Interviewer: What is the target?

Designer: A stress-response A/B barrel domain-containing protein from Alphaproteobacteria, possibly just one domain of it. The site spans a helical stretch and a neighbouring strand.

Interviewer: The target sequence is: MFRHMAILKFKDDADPAAIDAYMAAFPGFANGMPTINKWYIGRNEGAGGESHVKRHGLRGNYDVGLVLEFYTPDDYLKYAESKEHQAFFERYCAPIFAERVVVQFHPGETEFHPD

The starting nanobody, numbered sequentially along its chain, is: QVQLQESGGGLVQAGGSLRLSCAASGSAFFLKDLGWYRQAPGKEREFVAGINMFYSKGYADSVKGRFTISRDNAKNTVYLQMNSLKPEDTAVYYCAVDPNGRSSDGLLRESDIDYWGQGTQVTVSS

The predicted pose of the binder on its target:
């Protein structure tokens, strides 16, 4: 399936309450989009202690990781152009984010046999 | 598929002001990075100003403090307010669009621009 992967950075002066509102509203928004098969969202935590995190750049670069799974690239385009996406963006995203970096791909097959 | 139409160019005296507009066709305007480039006769096209999807703005050093970029997502339009104009600002101004929204700070890279307007002439007389 087609992946839309984004990392986003907050504005320096983003209101913490607006950030909380975004994180709280995202699941309802994403679940309401018929083109989105699966979604993952989270705040950048950076694993490990402060020295490990700083040494490897695991935090302080970007603030939110987002992955959207679509059936096809055309489904992404329908999502991207939708009125619902634009309304959510203007209400929740534009006030708090300064930057976004995106990669889009079909994941390669990786065989995983847990048993 | 983005079609771009610039307006607002013209002849103005040094110290004057102009406001350029660029109306874009197509969908998902709010996801795009928008900007202005200019080209004076005999010179390479150069970046002037950009605004990303999150309203972060970047400017060429030569226009900082004099030019202001803005966007109106409801009208699919990007604007360039040009104040304190100088003869050196004389150029054809081009609307530029990166439909993939690759700028993190409003500074656009020319290699990322997929759509260009036809250009509007700005002439600043002494």
């Amino acid at each position: 399936m087609f992946r839309h992967m984004a990392i986003l950075k907050f504005k320096d002066d983003a209101d913490p309450a607006a950030i909380d509102a975004y994180m709280a509203a995202f699941p309802g928004f994403a679940n309401g989009m018929p083109t989105i098969n699966k979604w993952y969202i989270g705040r950048n935590e950076g694993a490990g202690g402060e020295s490990h995190v700083k040494r490897h750049g695991l935090r302080g670069n970007y603030d939110v990781g987002l992955v959207l799974e679509f059936y096809t690239p055309d489904d992404y385009l329908k999502y991207a152009e939708s009125k619902e996406h634009q309304a959510f963006f203007e209400r929740y995203c534009a006030p708090i984010f300064a930057e976004r970096v995106v990669v889009q791909f079909h994941p390669g097959e990786t065989e995983f046999h847990p048993d | 598929q983005v079609q771009l139409q610039e307006s607002g160019g013209g002849l103005v005296q040094a110290g004057g002001s102009l406001r350029l507009s660029c109306a874009a066709s197509g969908s998902a305007f709010f996801l795009k990075d928008l900007g202005w480039y200019r080209q004076a006769p005999g010179k390479e096209r150069e970046f002037v100003a950009g605004i990303n999807m999150f309203y972060s703005k970047g400017y060429a050093d030569s226009v900082k403090g004099r030019f202001t970029i803005s966007r109106d997502n409801a009208k699919n339009t990007v604007y360039l307010q040009m104040n304190s104009l100088k003869p050196e600002d004389t150029a054809v101004y081009y609307c530029a669009v990166d439909p993939n929204g690759r700028s993190s700070d409003g500074l656009l890279r020319e290699s990322d621009i997929d759509y260009w307007g036809q250009g509007t002439q700005v002439t600043v007389s002494s």

How do they meet?

Designer: The binder's CDR1 lies against the helical stretch, while CDR2 reaches toward the strand. All structures and binding effects here come from computer prediction, not from experiments.

Interviewer: What does A28L do in CDR1?

Designer: It is predicted to strengthen binding. Alanine touches only the target's Glu81, whereas leucine also reaches Ala80, and the binder's Leu31 gains contact with the target's Phe89. The larger nonpolar side chain probably covers the helix better. This becomes the parent sequence, the best so far, against which new variants are judged.

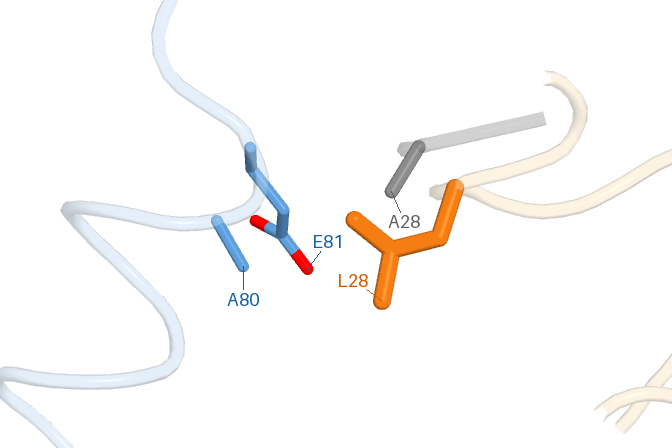
A28L beside target Ala80 and Glu81, with the old side chain gray, the new one orange and target residues blue. These views use one predicted model apiece and draw its polar contacts as dashes; the text counts only contacts that most of the models share.

Interviewer: And L28I with F54Y in CDR2?

Designer: The pair is predicted to be very harmful, leaving no reliable pose. The binder's Phe54 normally nestles among the target's Phe89, Phe97, Ala98, Glu99 and Arg100. An added hydroxyl might fit poorly there, or isoleucine's earlier branching might spoil the helix contact.

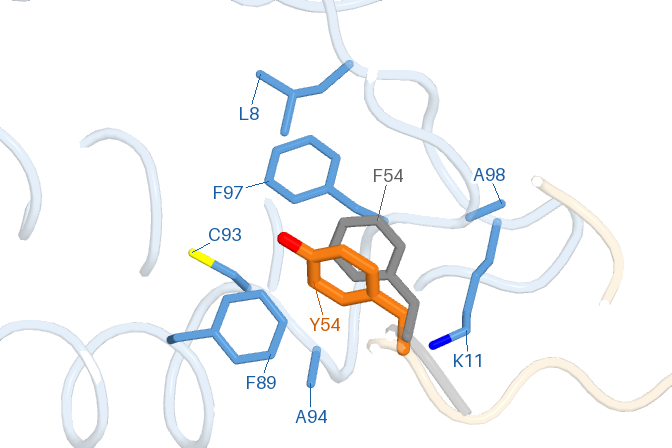
F54Y laid onto the parent's pose, near target Lys11, Phe89 and Phe97.

Interviewer: What about L28G with L31N, both in CDR1?

Designer: They are predicted to weaken binding. Gly28 trades leucine's packing for a backbone hydrogen bond to the target's Glu81, and the binder's Ser27 loses its own bond there. Asn31 gives up target Phe89 and only grazes nearby residues. Lost nonpolar contact is a plausible cause.

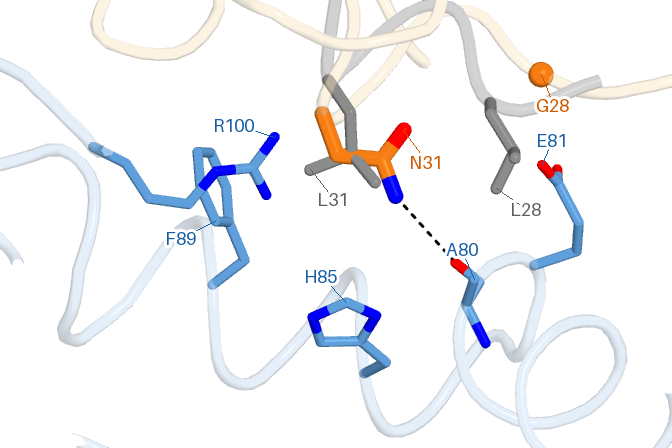
L28G and L31N with target Ala80, Glu81, His85 and Phe89.

Interviewer: How does L28I fare with S104G in CDR3?

Designer: Predicted binding weakens sharply, and the complex has no dependable arrangement. Glycine removes the serine side chain at the binder's contact with target Glu99. L28I now appears in two heavy losses, which makes it suspect, though it never appears alone.

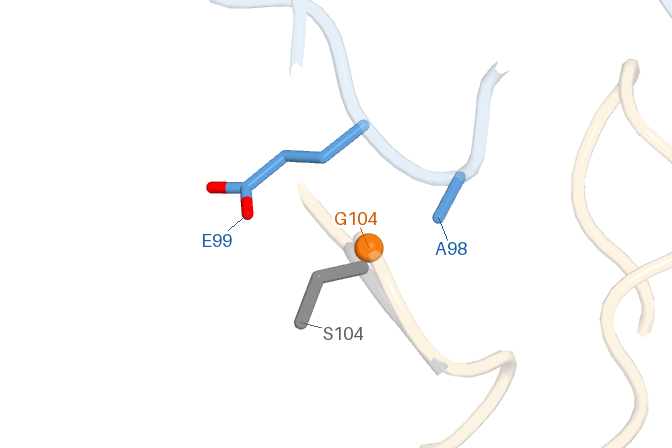
S104G placed on the parent's pose, beside target Ala98 and Glu99.

Interviewer: And N100E by itself, in CDR3?

Designer: It is predicted to do great harm, with the binder's placement becoming uncertain. Its Asn100 has no stable target contact, so contacts don't explain this. The added charge might disturb the loop.

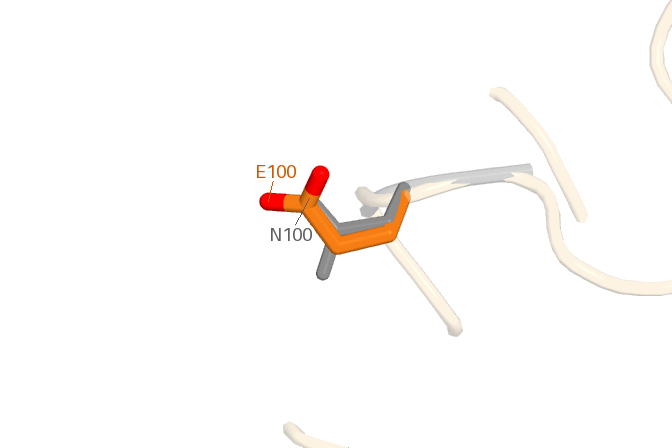
N100E laid onto the parent's pose, with no target residue close enough to show.

Interviewer: What follows from Y55H in CDR2 with S104D?

Designer: Much weaker predicted binding, without a credible pose. In the parent, Tyr55 hydrogen-bonds to the target's Glu90 and touches Ala94, which the shorter histidine may not manage. Aspartate would also put a negative charge near target Glu99. Either could be responsible.

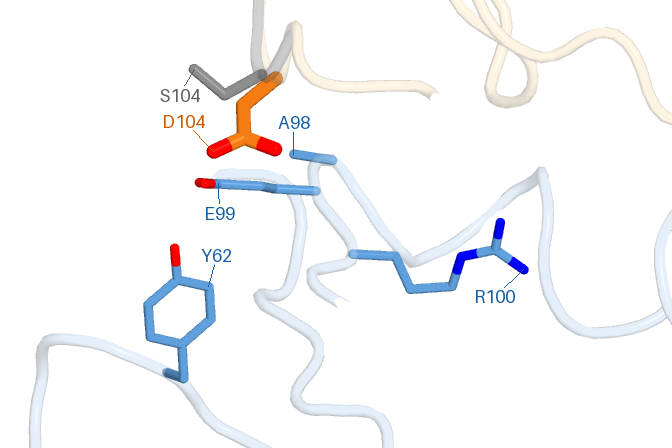
S104D overlaid on the parent's pose, near target Ala98, Glu99 and Arg100.

Interviewer: Take L31N with P99K in CDR3.

Designer: This variant is predicted to weaken binding greatly, and its docking is unresolved. It removes the leucine that meets target Phe89. The binder's Pro99 has no lasting contact, but proline restricts the backbone and may help shape the loop.

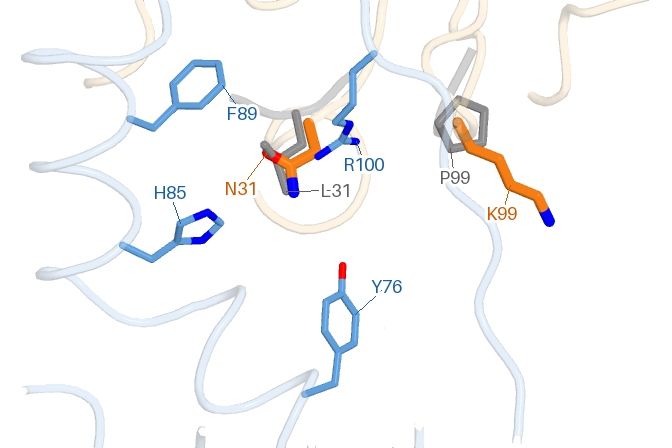
L31N and P99K on the parent's pose, with target His85, Phe89 and Arg100.

Interviewer: What about S27K in CDR1 and M53E in CDR2?

Designer: Together they are predicted to be severely harmful, and no trustworthy pose emerges. The binder's Ser27 contacts target Glu81, and its Met53 rests against target Phe89 and Arg100. The new charges look complementary, but glutamate may be a poor substitute for methionine beside an aromatic ring.

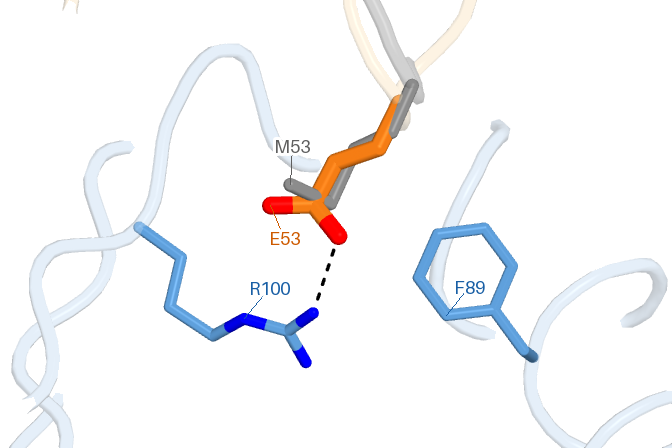
M53E with target Phe89 and Arg100.

Interviewer: And K32Y in CDR1 with K57T in CDR2?

Designer: That combination is predicted to be helpful and becomes the parent sequence. Neither position holds a steady target contact before or after, and the binder's Ser27 even loses its hydrogen bond to target Glu81. The contacts leave the gain unexplained.

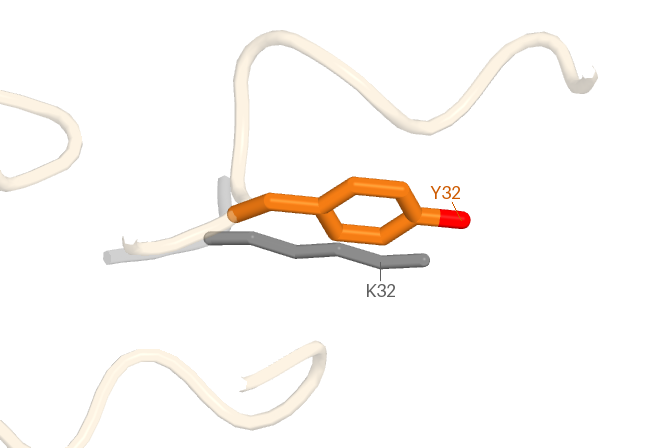
K32Y, with no target residue near enough to draw.

Interviewer: What does Y55T do alone?

Designer: It is predicted to be harmless, with no real gain. Threonine gives up the hydrogen bond to target Glu90 and the contact with Ala94, and just brushes Lys11. Those interactions seem dispensable here, though the parent keeps tyrosine.

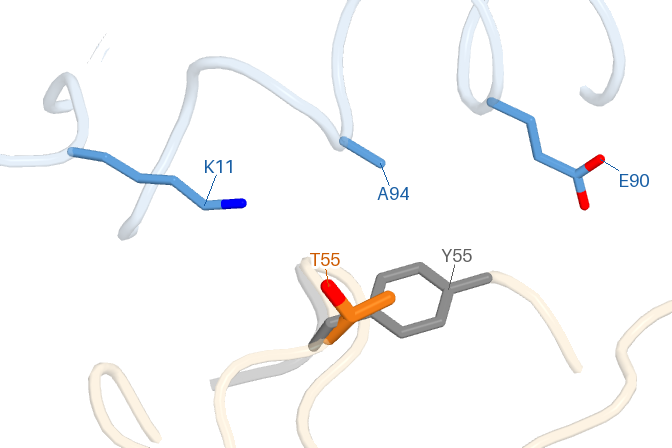
Y55T with target Lys11, Glu90 and Ala94.

Interviewer: How about N52S in CDR2 with D98A in CDR3?

Designer: They are predicted to strengthen binding, and both enter the parent sequence. The binder's Asn52 only skims the target's Ala98, and serine makes no regular contact. Binder position 98 makes none either way. Any benefit is probably indirect, and neither mutation can be singled out.

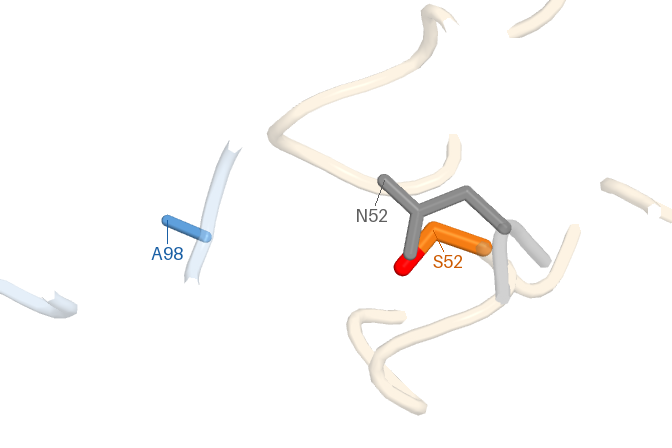
N52S near target Ala98.

Interviewer: What happens with L28A and Y55G?

Designer: Predicted binding weakens. Ala28 loses the target's Ala80 and scarcely reaches Glu81, the binder's Ser27 slips off Glu81, and Gly55 loses target Glu90 and Ala94. Since A28L helps alone, reversing it probably contributes, though glycine may also loosen CDR2.

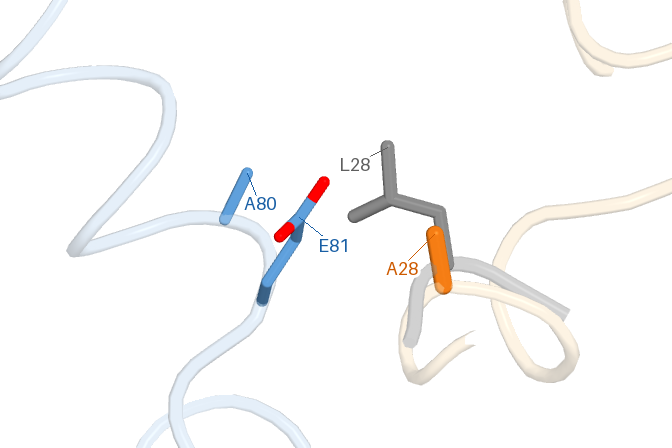
L28A beside target Ala80 and Glu81.

Interviewer: And S27A with L31F?

Designer: The prediction is much weaker binding. Yet Ala27 still touches the target's Glu81, and Phe31 keeps leucine's current contact with target His85 while adding Arg100. The ring may be too bulky, but the contacts don't account for the loss.

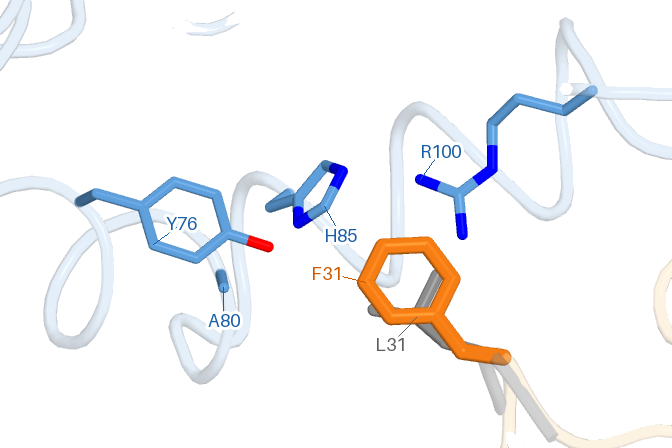
L31F among target Tyr76, Ala80, His85 and Arg100.

Interviewer: What about F30D in CDR1 with F54M?

Designer: They are predicted to be highly harmful, with no convincing bound position. The binder's Phe30 normally lies against target His85, Gln86 and Phe89, so both rings flanking Phe89 disappear. Aspartate is poorly suited to nonpolar packing, and methionine lacks a flat face, but their effects can't be separated.

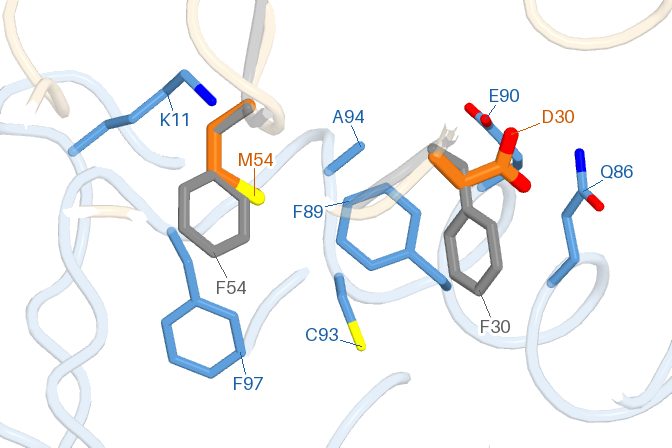
F30D and F54M laid onto the parent's pose, with target Gln86, Phe89 and Phe97.

Interviewer: How do L31D and S103G, in CDR3, compare with the parent?

Designer: They are predicted to weaken binding. Asp31 exchanges packing against the target's His85 for a salt bridge to Arg100, while Gly103 loses a faint contact with target Ala98. The new charge pair apparently fails to offset what the two mutations cost.

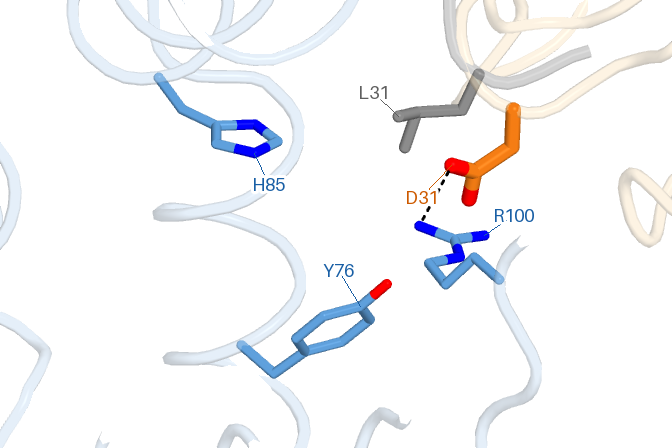
L31D with target Tyr76, His85 and Arg100.

Interviewer: And F54S alone?

Designer: It is predicted to weaken binding greatly. Ser54 keeps the backbone hydrogen bond to the target's Lys11, bonds to the backbone of Phe97 and touches Ala94. However, the ring's broad packing, from target Phe89 across to Arg100, is gone. That suggests the packing matters more than an extra hydrogen bond.

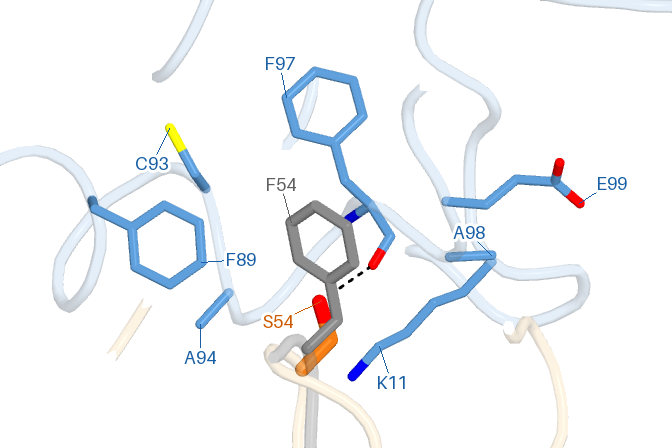
F54S with target Lys11, Phe89, Ala94 and Phe97.

Interviewer: What does G101Y do in CDR3?

Designer: It is predicted to be harmful. The binder's Gly101 lightly touches target Arg100, and tyrosine finds no stable contact despite its size. The loop may need glycine's flexibility or smallness.

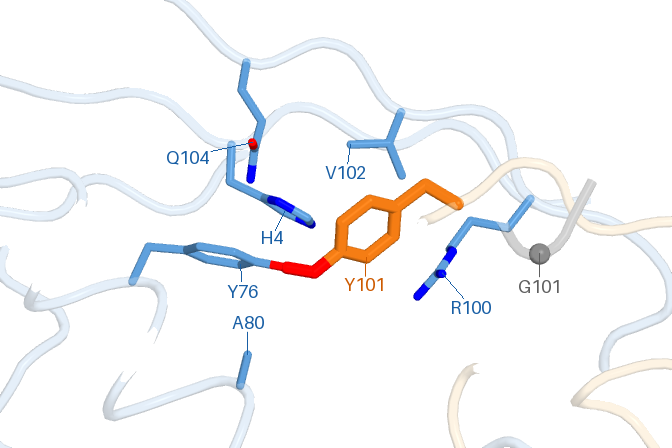
G101Y with the parent binder laid onto the new pose, near target Tyr76, Arg100 and Val102.

Interviewer: Which design comes out best overall?

Designer: The one carrying A28L, K32Y, N52S, K57T and D98A. Its interface is modelled with confidence, and it is predicted to bind far better than the start.

Its sequence is: QVQLQESGGGLVQAGGSLRLSCAASGSLFFLYDLGWYRQAPGKEREFVAGISMFYSTGYADSVKGRFTISRDNAKNTVYLQMNSLKPEDTAVYYCAVAPNGRSSDGLLRESDIDYWGQGTQVTVSS

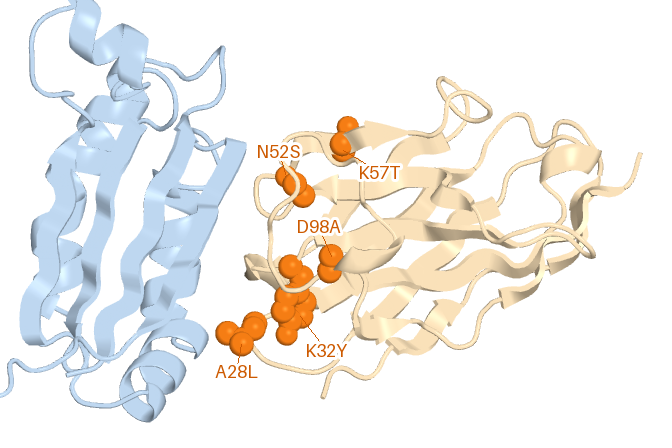
The final complex, with the target pale blue, the binder pale orange and side chains that differ from the start as orange spheres.

Interviewer: So what does this target want from a binder?

Designer: The predictions favor nonpolar coverage of the target's Phe89 and the helical surface nearby. The clearest cases are the binder's Phe54, spanning helix and strand, and Leu28, against target Ala80 and Glu81. They also favor keeping binder Phe30, Leu31 and Met53, with small serines at 27 and 104, although that evidence comes from paired mutations. Binder position 55 accepts tyrosine or threonine.

Away from direct contact, the favored binder has Tyr32 with Thr57 and Ser52 with Ala98, and retains Asn100 and Gly101. The predictions argue against shrinking the nonpolar side chains, trading them for hydrogen bonds or charges, or assuming that CDR3 positions with little target contact are free to change.